Shaping a nanobody to fit a Rhodococcus RES domain protein

This site on a RES domain-containing protein from Rhodococcus mixes greasy side chains with acidic and basic ones, alongside exposed loop backbone. A binder has to cover the nonpolar surface while leaving nearby polar groups either a partner or access to water. Here the binder is a nanobody of 117 residues.

Target sequence: MGAYNGNSANIDTIAAGTPVWRVHWTSSAYRPNVFNRSNIAPWVDARTLDTRTSALPVQGRFEPVHDRAVCPGGAALGGYLYLGLSVGAVVAEGILRGQDIPPDLIIRKRLLAGKSLAQLVLDDDVEVAVLDGQRNLIRLGQDASLTACTWRDYGKTRRIATDILTNTPAAHGLRYECRHGRNELALMLIDGRAVPALTVVRSAPLEHPSGTSAPVTPADGPGMR

Starting nanobody: QVQLQESGGGLVQPGGSLRLSCAASGSLSNALMVGWYRQAPGKQREPVAISLSSGSIMYAEPVKGRFTISRDNAQNKVYLQMNSLKPEDTAVYYCWLILLSTLEESWGQGTQVTVSS

In silico complex, binder last:
């Protein structure tokens, strides 16, 4: 993963009326169109990351870095919301969370437990920094590893994405290729500029509701992927 | 890994009906999702109808009330009943699924549906 060269990203417009998709907790107190502002950390080193014992929750690939010492412009980006431009994109990203499938593990129905697929729609045009395609990445001094790396490199990808957005003031988010679907596109929108408006069209469970009481769920917050 | 083969496309007049069929080489009971996409000339491929493993069904807004997805797990077939067809429904229709075990997508070859007077 190369150093970010400071160039602004190319911009594309995602038209109003574009359907977008999200995997979310069925029992969440937050609707799937609510941006996450509470789960942002300045830096998470893979060697210190633990979802149950860490002072910081597990972070995704591109969340804004708010620590001014790390990313001076990051706090102005606000919160985030991950979306897929296709069902395949959001299923891969929302369930796998950038993990590899272990050789001895079939994706089990319990990974779907308590999760729903939401269809949303963009209410207005949204301009995004484009990270899909080799030419767009080369402009930024980047390559496909920015979007294809595992969670072990997310401290680096978050810093790079934050700096790209800081240097691309017209953007209200990022568009990028999914790690598990190279023809599938995803979005990470920010709300610190003009707040992108989304309408939830519907949501449906991925699996039949369980009759058993679930233990305390790990994280439950708005905008979580 | 799962092979999908569509049939039932063709030319139909506005207001007519068609029934698309998709034969799967593997068990549909292992699918997280199964459904139909379409691609009109010069447009991106878009979802039409999706049957979730929960039994829930999601339809694209332009087809809601006119199209019905169904499946026969015993025969490993998925169907799309298309009623009240309009010229804007003209597209190549693709059978599609995601396996629960791998989250890998499988696509059929596509079948042409043309709605023209």
């Amino acid at each position: 993963m190369g150093a970010y060269n400071g160039n602004s990203a190319n911009i594309d417009t995602i038209a109003a009326g574009t359907p977008v998709w999200r995997v979310h907790w069925t029992s969440s107190a937050y609707r799937p169109n609510v941006f996450n502002r509470s789960n942002i950390a300045p830096w998470v080193d893979a060697r210190t990351l633990d979802t149950r014992t860490s002072a910081l929750p597990v972070q995704g690939r591109f969340e804004p870095v708010h620590d001014r010492a790390v990313c001076p412009g990051g706090a102005a980006l606000g919160g985030y919301l991950y979306l897929g431009l296709s069902v395949g994109a959001v299923v891969a990203e929302g369930i796998l969370r950038g993990q590899d499938i272990p050789p001895d593990l079939i994706i089990r129905k319990r990974l779907l437990a308590g999760k729903s697929l939401a269809q949303l729609v963009l209410d207005d045009d949204v301009e995004v920094a484009v990270l899909d395609g080799q030419r767009n990445l080369i402009r930024l001094g980047q390559d496909a590893s920015l979007t294809a790396c595992t969670w072990r490199d997310y401290g680096k990808t978050r810093r790079i994405a934050t700096d790209i957005l800081t240097n691309t003031p017209a953007a209200h988010g990022l568009r990028y290729e999914c790690r598990h679907g190279r023809n599938e596109l995803a979005l990470m929108l920010i709300d610190g500029r003009a707040v992108p408006a989304l309408t939830v069209v519907r949501s449906a469970p991925l699996e039949h509701p369980s009759g058993t009481s679930a233990p305390v769920t790990p994280a439950d917050g708005p905008g979580m992927r | 890994q799962v092979q999908l083969q569509e049939s039932g496309g063709g030319l139909v007049q506005p207001g007519g009906s068609l029934r698309l069929s998709c034969a799967a080489s593997g068990s549909l009971s292992n699918a997280l999702m199964v459904g139909w996409y379409r691609q009109a000339p010069g447009k991106q491929r878009e979802p039409v109808a999706i049957s979730l493993s929960s039994g829930s069904i999601m339809y694209a807004e332009p087809v809601k009330g006119r199209f019905t997805i169904s499946r026969d797990n015993a025969q490993n077939k998925v169907y799309l009943q298309m009623n009240s067809l309009k010229p804007e429904d003209t597209a190549v229709y693709y059978c599609w699924l995601i396996l629960l075990s791998t989250l890998e997508e499988s696509w059929g070859q596509g079948t042409q549906v043309t709605v023209s007077s």

Numbering runs sequentially along each chain and follows no antibody scheme. All structures and binding effects described here are inferred by computation, not observed. Each round mutates the best design so far, called the reference, and is compared with it. Mutated residues always belong to the nanobody.

1. Leu32Phe + Ile50Glu alters two nonpolar contacts: Leu32 in CDR1 rests on target Leu112, and Ile50 in CDR2 on target Trp21 and Val87. The modelled interaction gets much weaker, and no reliable binding geometry emerges. Burying a carboxylate against nonpolar residues is probably costly, though the larger ring at position 32 could also be responsible.

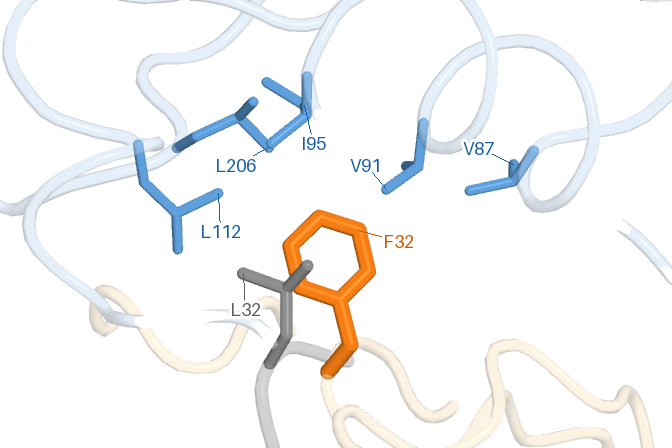
Leu32Phe is shown with the old side chain in gray, the new one in orange, and target residues including Val91 and Leu112 in blue. Throughout, dashed lines are the polar contacts of just the one model drawn; the text counts only contacts that most of the models share.

2. Ser54Asp replaces a CDR2 serine that lies against target Pro205 and Glu207 and hydrogen-bonds with the Pro205 backbone and with His208. Predicted binding is sharply reduced. The variant cannot be placed with confidence, but a negative charge beside Glu207 is a plausible source of repulsion.

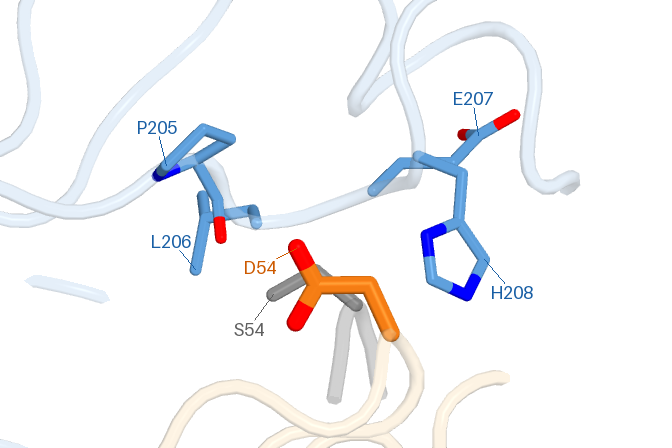
Ser54Asp is laid onto the earlier design's pose beside target Pro205, Leu206, Glu207 and His208.

3. Ile98Val + Leu103Gly shortens two CDR3 side chains. Ile98 touches target Val91, while Leu103 sits against target Ile95, Leu96 and Ile107. The pair reduces predicted binding and leaves the arrangement of the complex uncertain. Lost nonpolar contact is a likely cause, and glycine may also loosen the loop.

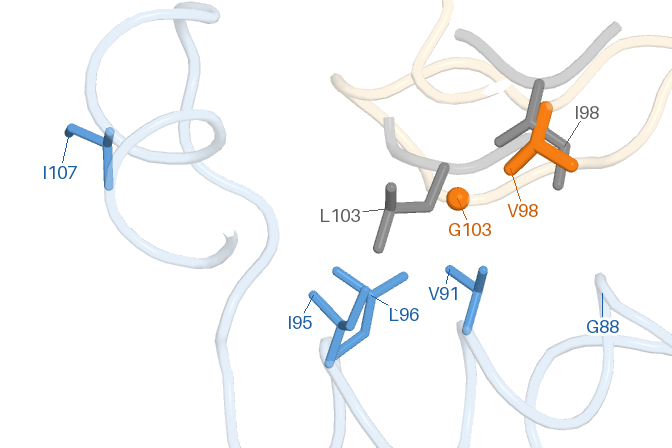
Ile98Val + Leu103Gly appears with target Gly88, Val91, Ile95, Leu96 and Ile107.

4. Gly55Val adds a branched side chain at a CDR2 position with no consistent target contact. The result is a far weaker modelled interaction, with no dependable pose. Contacts do not explain this. Glycine can adopt backbone angles that strain other residues, so the loop may need it to hold its shape.

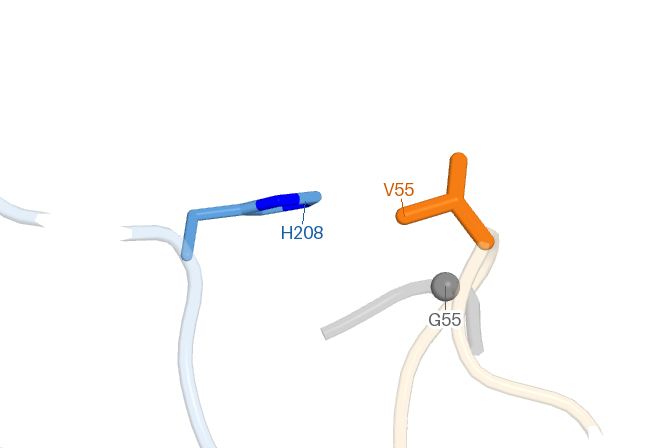
Gly55Val is superimposed on the earlier design's pose near target His208.

5. Leu32Trp puts an indole ring in place of the leucine that meets target Leu112. Predicted binding falls steeply, and the new contacts cannot be trusted. This mutation stands alone, and together with round 1 it suggests that position 32 has little room for an aromatic ring.

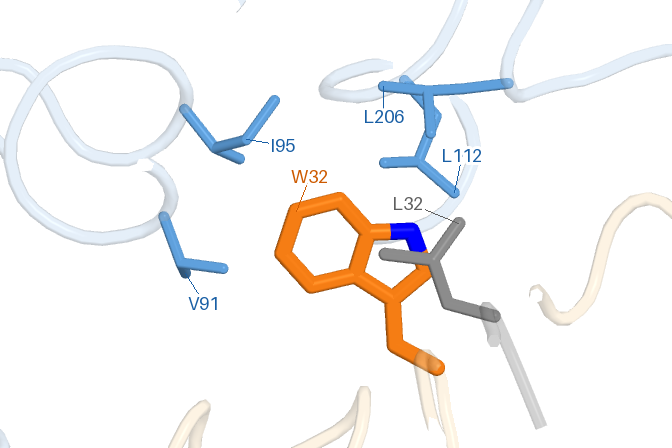
Leu32Trp is drawn with target Val91, Ile95, Leu112 and Leu206.

6. Ser54Gly + Tyr59Asn removes the serine side chain beside target Pro205 and Glu207 and replaces a CDR2 tyrosine that grazes target Gln119 and Arg202. Predicted binding is essentially unchanged, so the starting design remains the reference. Gly54 only brushes the target loop, while Asn59 makes a backbone hydrogen bond to Arg202. A loss and a gain may cancel, or neither may matter much.

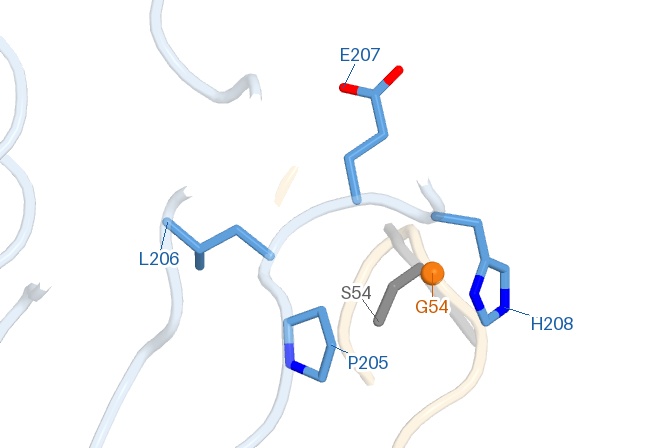
Ser54Gly is shown beside the target stretch from Pro205 to His208.

7. Ser56Glu lengthens a CDR2 residue that makes only glancing contact with target Ala204 and Pro205. The modelled interaction gets stronger, and this variant becomes the reference. Glu56 now lies against Ala204, probably because its methylene groups reach surface that serine cannot. Compared with round 2, this shows how differently an acid can fare just two positions away.

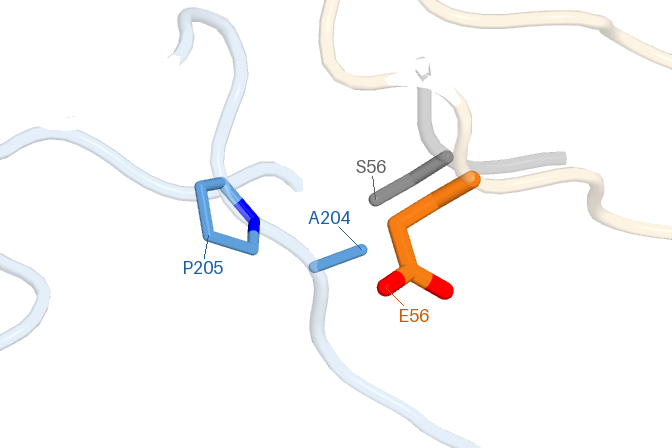
Ser56Glu appears next to target Ala204 and Pro205.

8. Leu103Asn exchanges a leucine, which in this reference contacts target Leu96, for a polar residue of similar size. Predicted binding is reduced, and no clear pose results. An amide pays a price for leaving water that a nonpolar surface cannot repay, so this round, like round 3, points to a need for hydrophobic contact here.

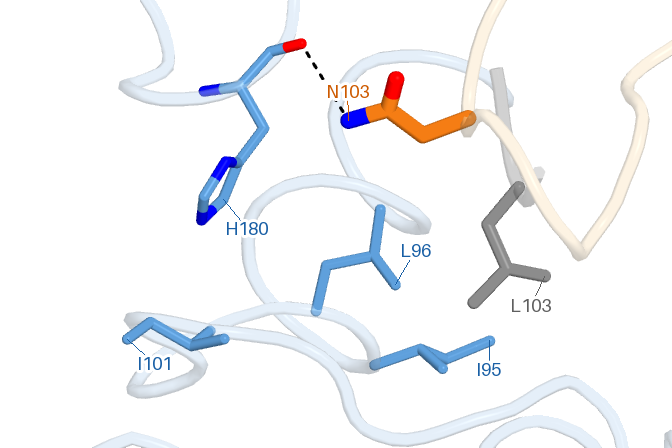
Leu103Asn is drawn with target Ile95, Leu96, Ile101 and His180.

9. Gly55Ile + Leu100Phe changes the glycine, now lightly touching target His208, and a CDR3 leucine that leans on target Lys109 and Leu112. The modelled interaction becomes much weaker, with its geometry unresolved. Isoleucine is branched like the valine of round 4, making position 55 the likelier culprit, but the effect of Phe100 cannot be separated.

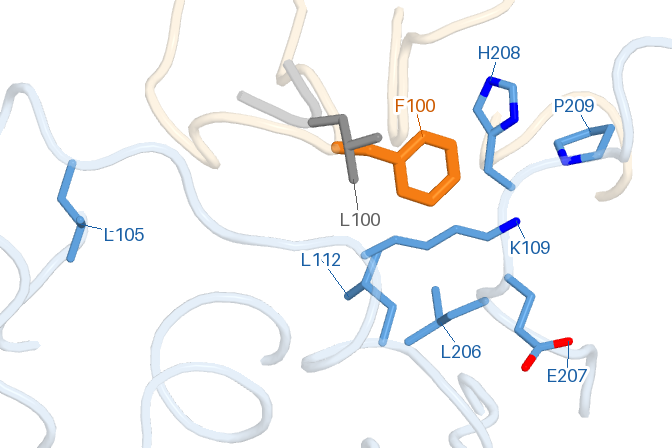
Leu100Phe is shown among target residues including Leu105, Lys109, Leu112 and Glu207.

10. Leu52Trp + Trp96Leu enlarges the CDR2 residue touching target Ala204 and shrinks the CDR3 residue touching target Val87. A large reduction in predicted binding follows, without a credible pose. Trp52 may crowd the interface, Leu96 may leave a gap, or both may happen: bulk added in one place need not replace bulk removed from another.

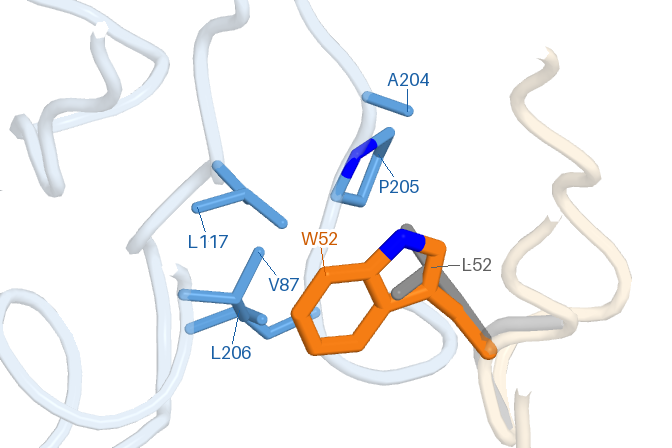
Leu52Trp is laid onto the earlier design's pose near target Val87, Leu117, Ala204, Pro205 and Leu206.

11. Gly55Ser + Met58Leu gives position 55 a small side chain near target His208 and replaces a CDR2 methionine lying across target Trp21, Leu117 and Arg202. Predicted binding is greatly reduced, and the nanobody's placement is uncertain. Losing the glycine may again be enough, although leucine, shorter and branched, might also fit less well than methionine.

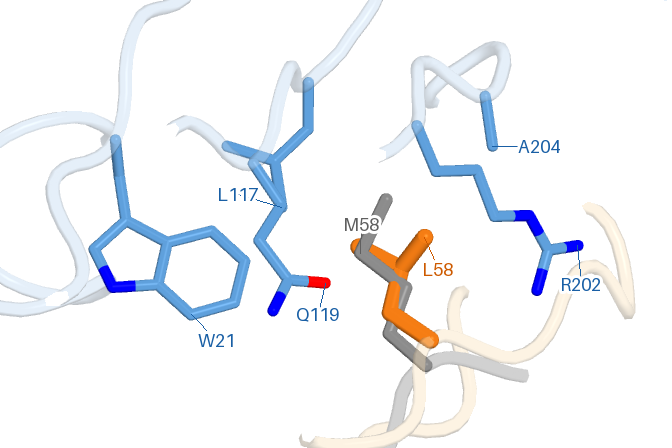
Met58Leu appears with target Trp21, Leu117, Gln119, Arg202 and Ala204.

12. Glu104Thr removes a CDR3 charge that only skims target Ile101. The modelled interaction stays about as strong, and the mutation is not kept. Thr104 has no lasting target contact, although nanobody Leu100 gains a backbone hydrogen bond to target Arg108. The side chain at position 104 seems to contribute little.

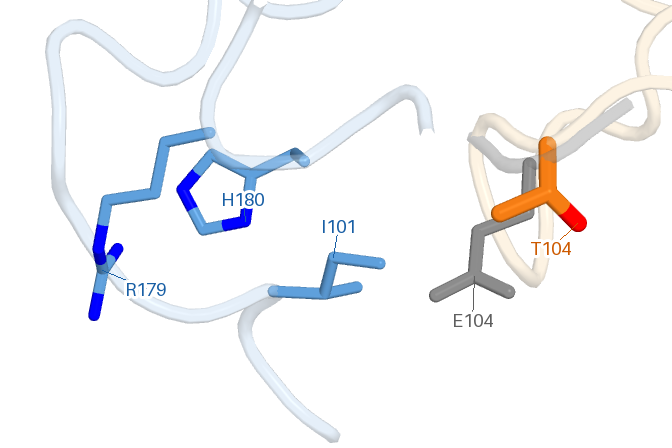
Glu104Thr is drawn with target Ile101, Arg179 and His180.

13. Met58Phe + Glu104Ser replaces the methionine on target Trp21, Leu117 and Arg202, along with the glutamate near target Ile101. Predicted binding is improved, and both mutations enter the reference. Phe58 keeps the methionine's partners and also reaches target Gln119 and Ala204, while Ser104 makes no persistent contact. Elsewhere, nanobody Leu52 gains contact with target Leu206, while nanobody Met33, Ser54 and Glu105 lose their packing against target Leu117, Pro205 and Gly88, respectively. A flat ring covering the target's strands is the likelier explanation, though neither mutation is tested alone.

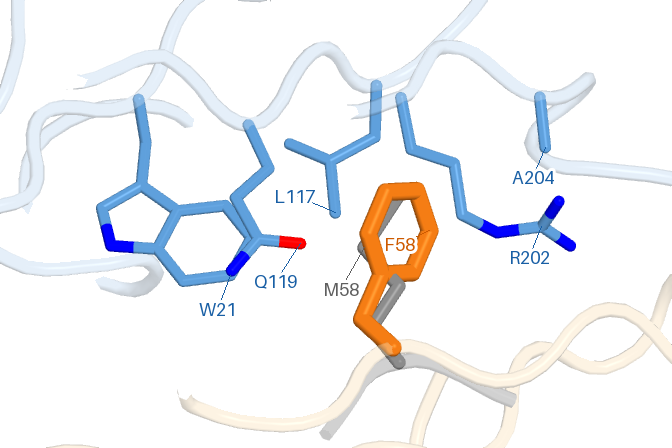
Met58Phe is shown with target Trp21, Leu117, Gln119, Arg202 and Ala204.

14. Ser54Pro + Glu56Trp changes the serine hydrogen-bonded to target Pro205 and His208, and the glutamate that touches target Ala204 and by now forms a salt bridge with target Arg202. The modelled interaction gets far weaker, and no trustworthy structure results. Proline cannot donate hydrogen bonds and constrains the backbone, while tryptophan gives up the charge pairing. Either could account for the loss.

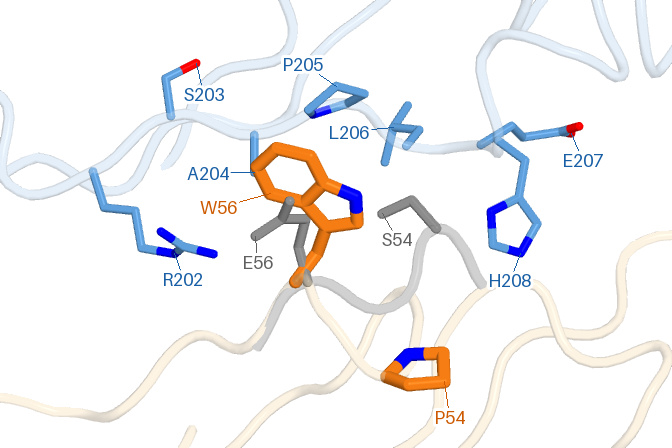
Ser54Pro + Glu56Trp is superimposed on the earlier design's pose along target residues Arg202 to His208.

15. Ile57Thr + Leu100Tyr alters a CDR2 residue whose backbone hydrogen-bonds to target Arg202, and the leucine now resting on target Lys109. The pair strengthens the modelled interaction and is carried forward. Thr57 keeps the backbone bond. Tyr100 contacts target Lys109, Leu112 and Glu207 and hydrogen-bonds to that glutamate, while nanobody Leu103 gains contact with target Arg108. Tyrosine plausibly suits this mixed patch by offering both a ring and a hydroxyl, but Thr57 may contribute too.

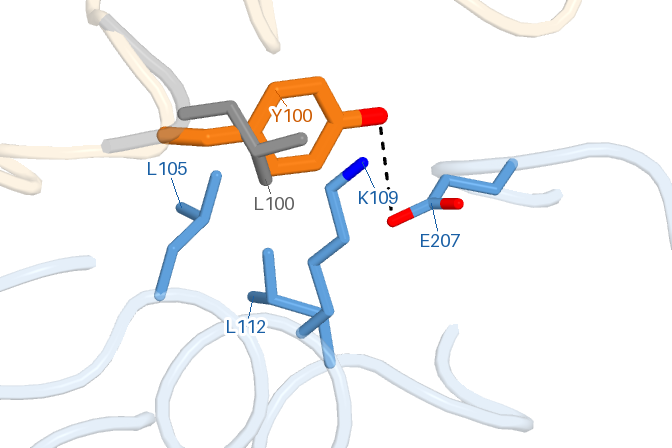
Leu100Tyr appears with target Leu105, Lys109, Leu112 and Glu207.

The best design overall carries Ser56Glu + Ile57Thr + Met58Phe + Leu100Tyr + Glu104Ser. Its predicted binding is greatly improved over the start, and its interface is modelled with confidence.

Final nanobody: QVQLQESGGGLVQPGGSLRLSCAASGSLSNALMVGWYRQAPGKQREPVAISLSSGETFYAEPVKGRFTISRDNAQNKVYLQMNSLKPEDTAVYYCWLILYSTLSESWGQGTQVTVSS

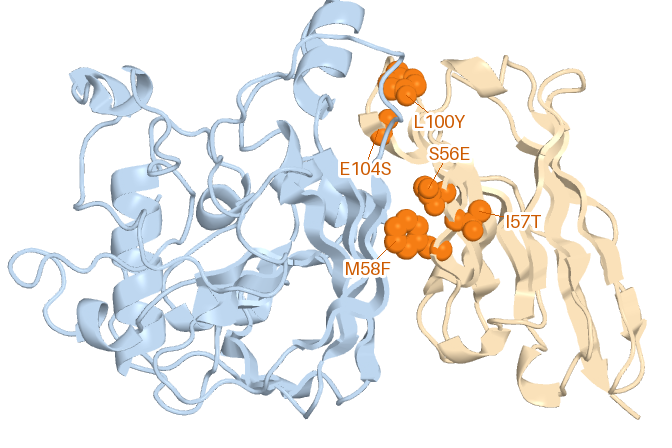
The whole final complex shows the target in pale blue and the nanobody in pale orange, with side chains that differ from the start as orange spheres.

Against this target, the predictions favor a nonpolar core. Nanobody Met33, Pro47, Ile50, Leu52, Trp96 and Ile98 together cover target Trp21, Val87, Val91, Leu117 and Leu206. Leucine is preferred over the alternatives tried at 32 and 103. Phenylalanine at 58, spread across the target's strands, and tyrosine at 100, reaching target Glu207, also appear well suited, though each arrives with a second mutation.

Around that core, the predictions favor a CDR2 that keeps glycine at 55 and carries glutamate at 56, near target Ala204 and Arg202. Its Ser53 and Ser54 hydrogen-bond to the target backbone, although glycine at 54 is tolerated alongside Asn59. Position 104 accepts small polar residues. The clearest things to avoid are tryptophan at 32, aspartate at 54, a branched side chain at 55 and loss of hydrophobic character at 103. On the less direct evidence of paired mutations, the predictions also discourage an acid at 50, proline at 54, tryptophan at 52 or 56, and leucine at 58 or 96.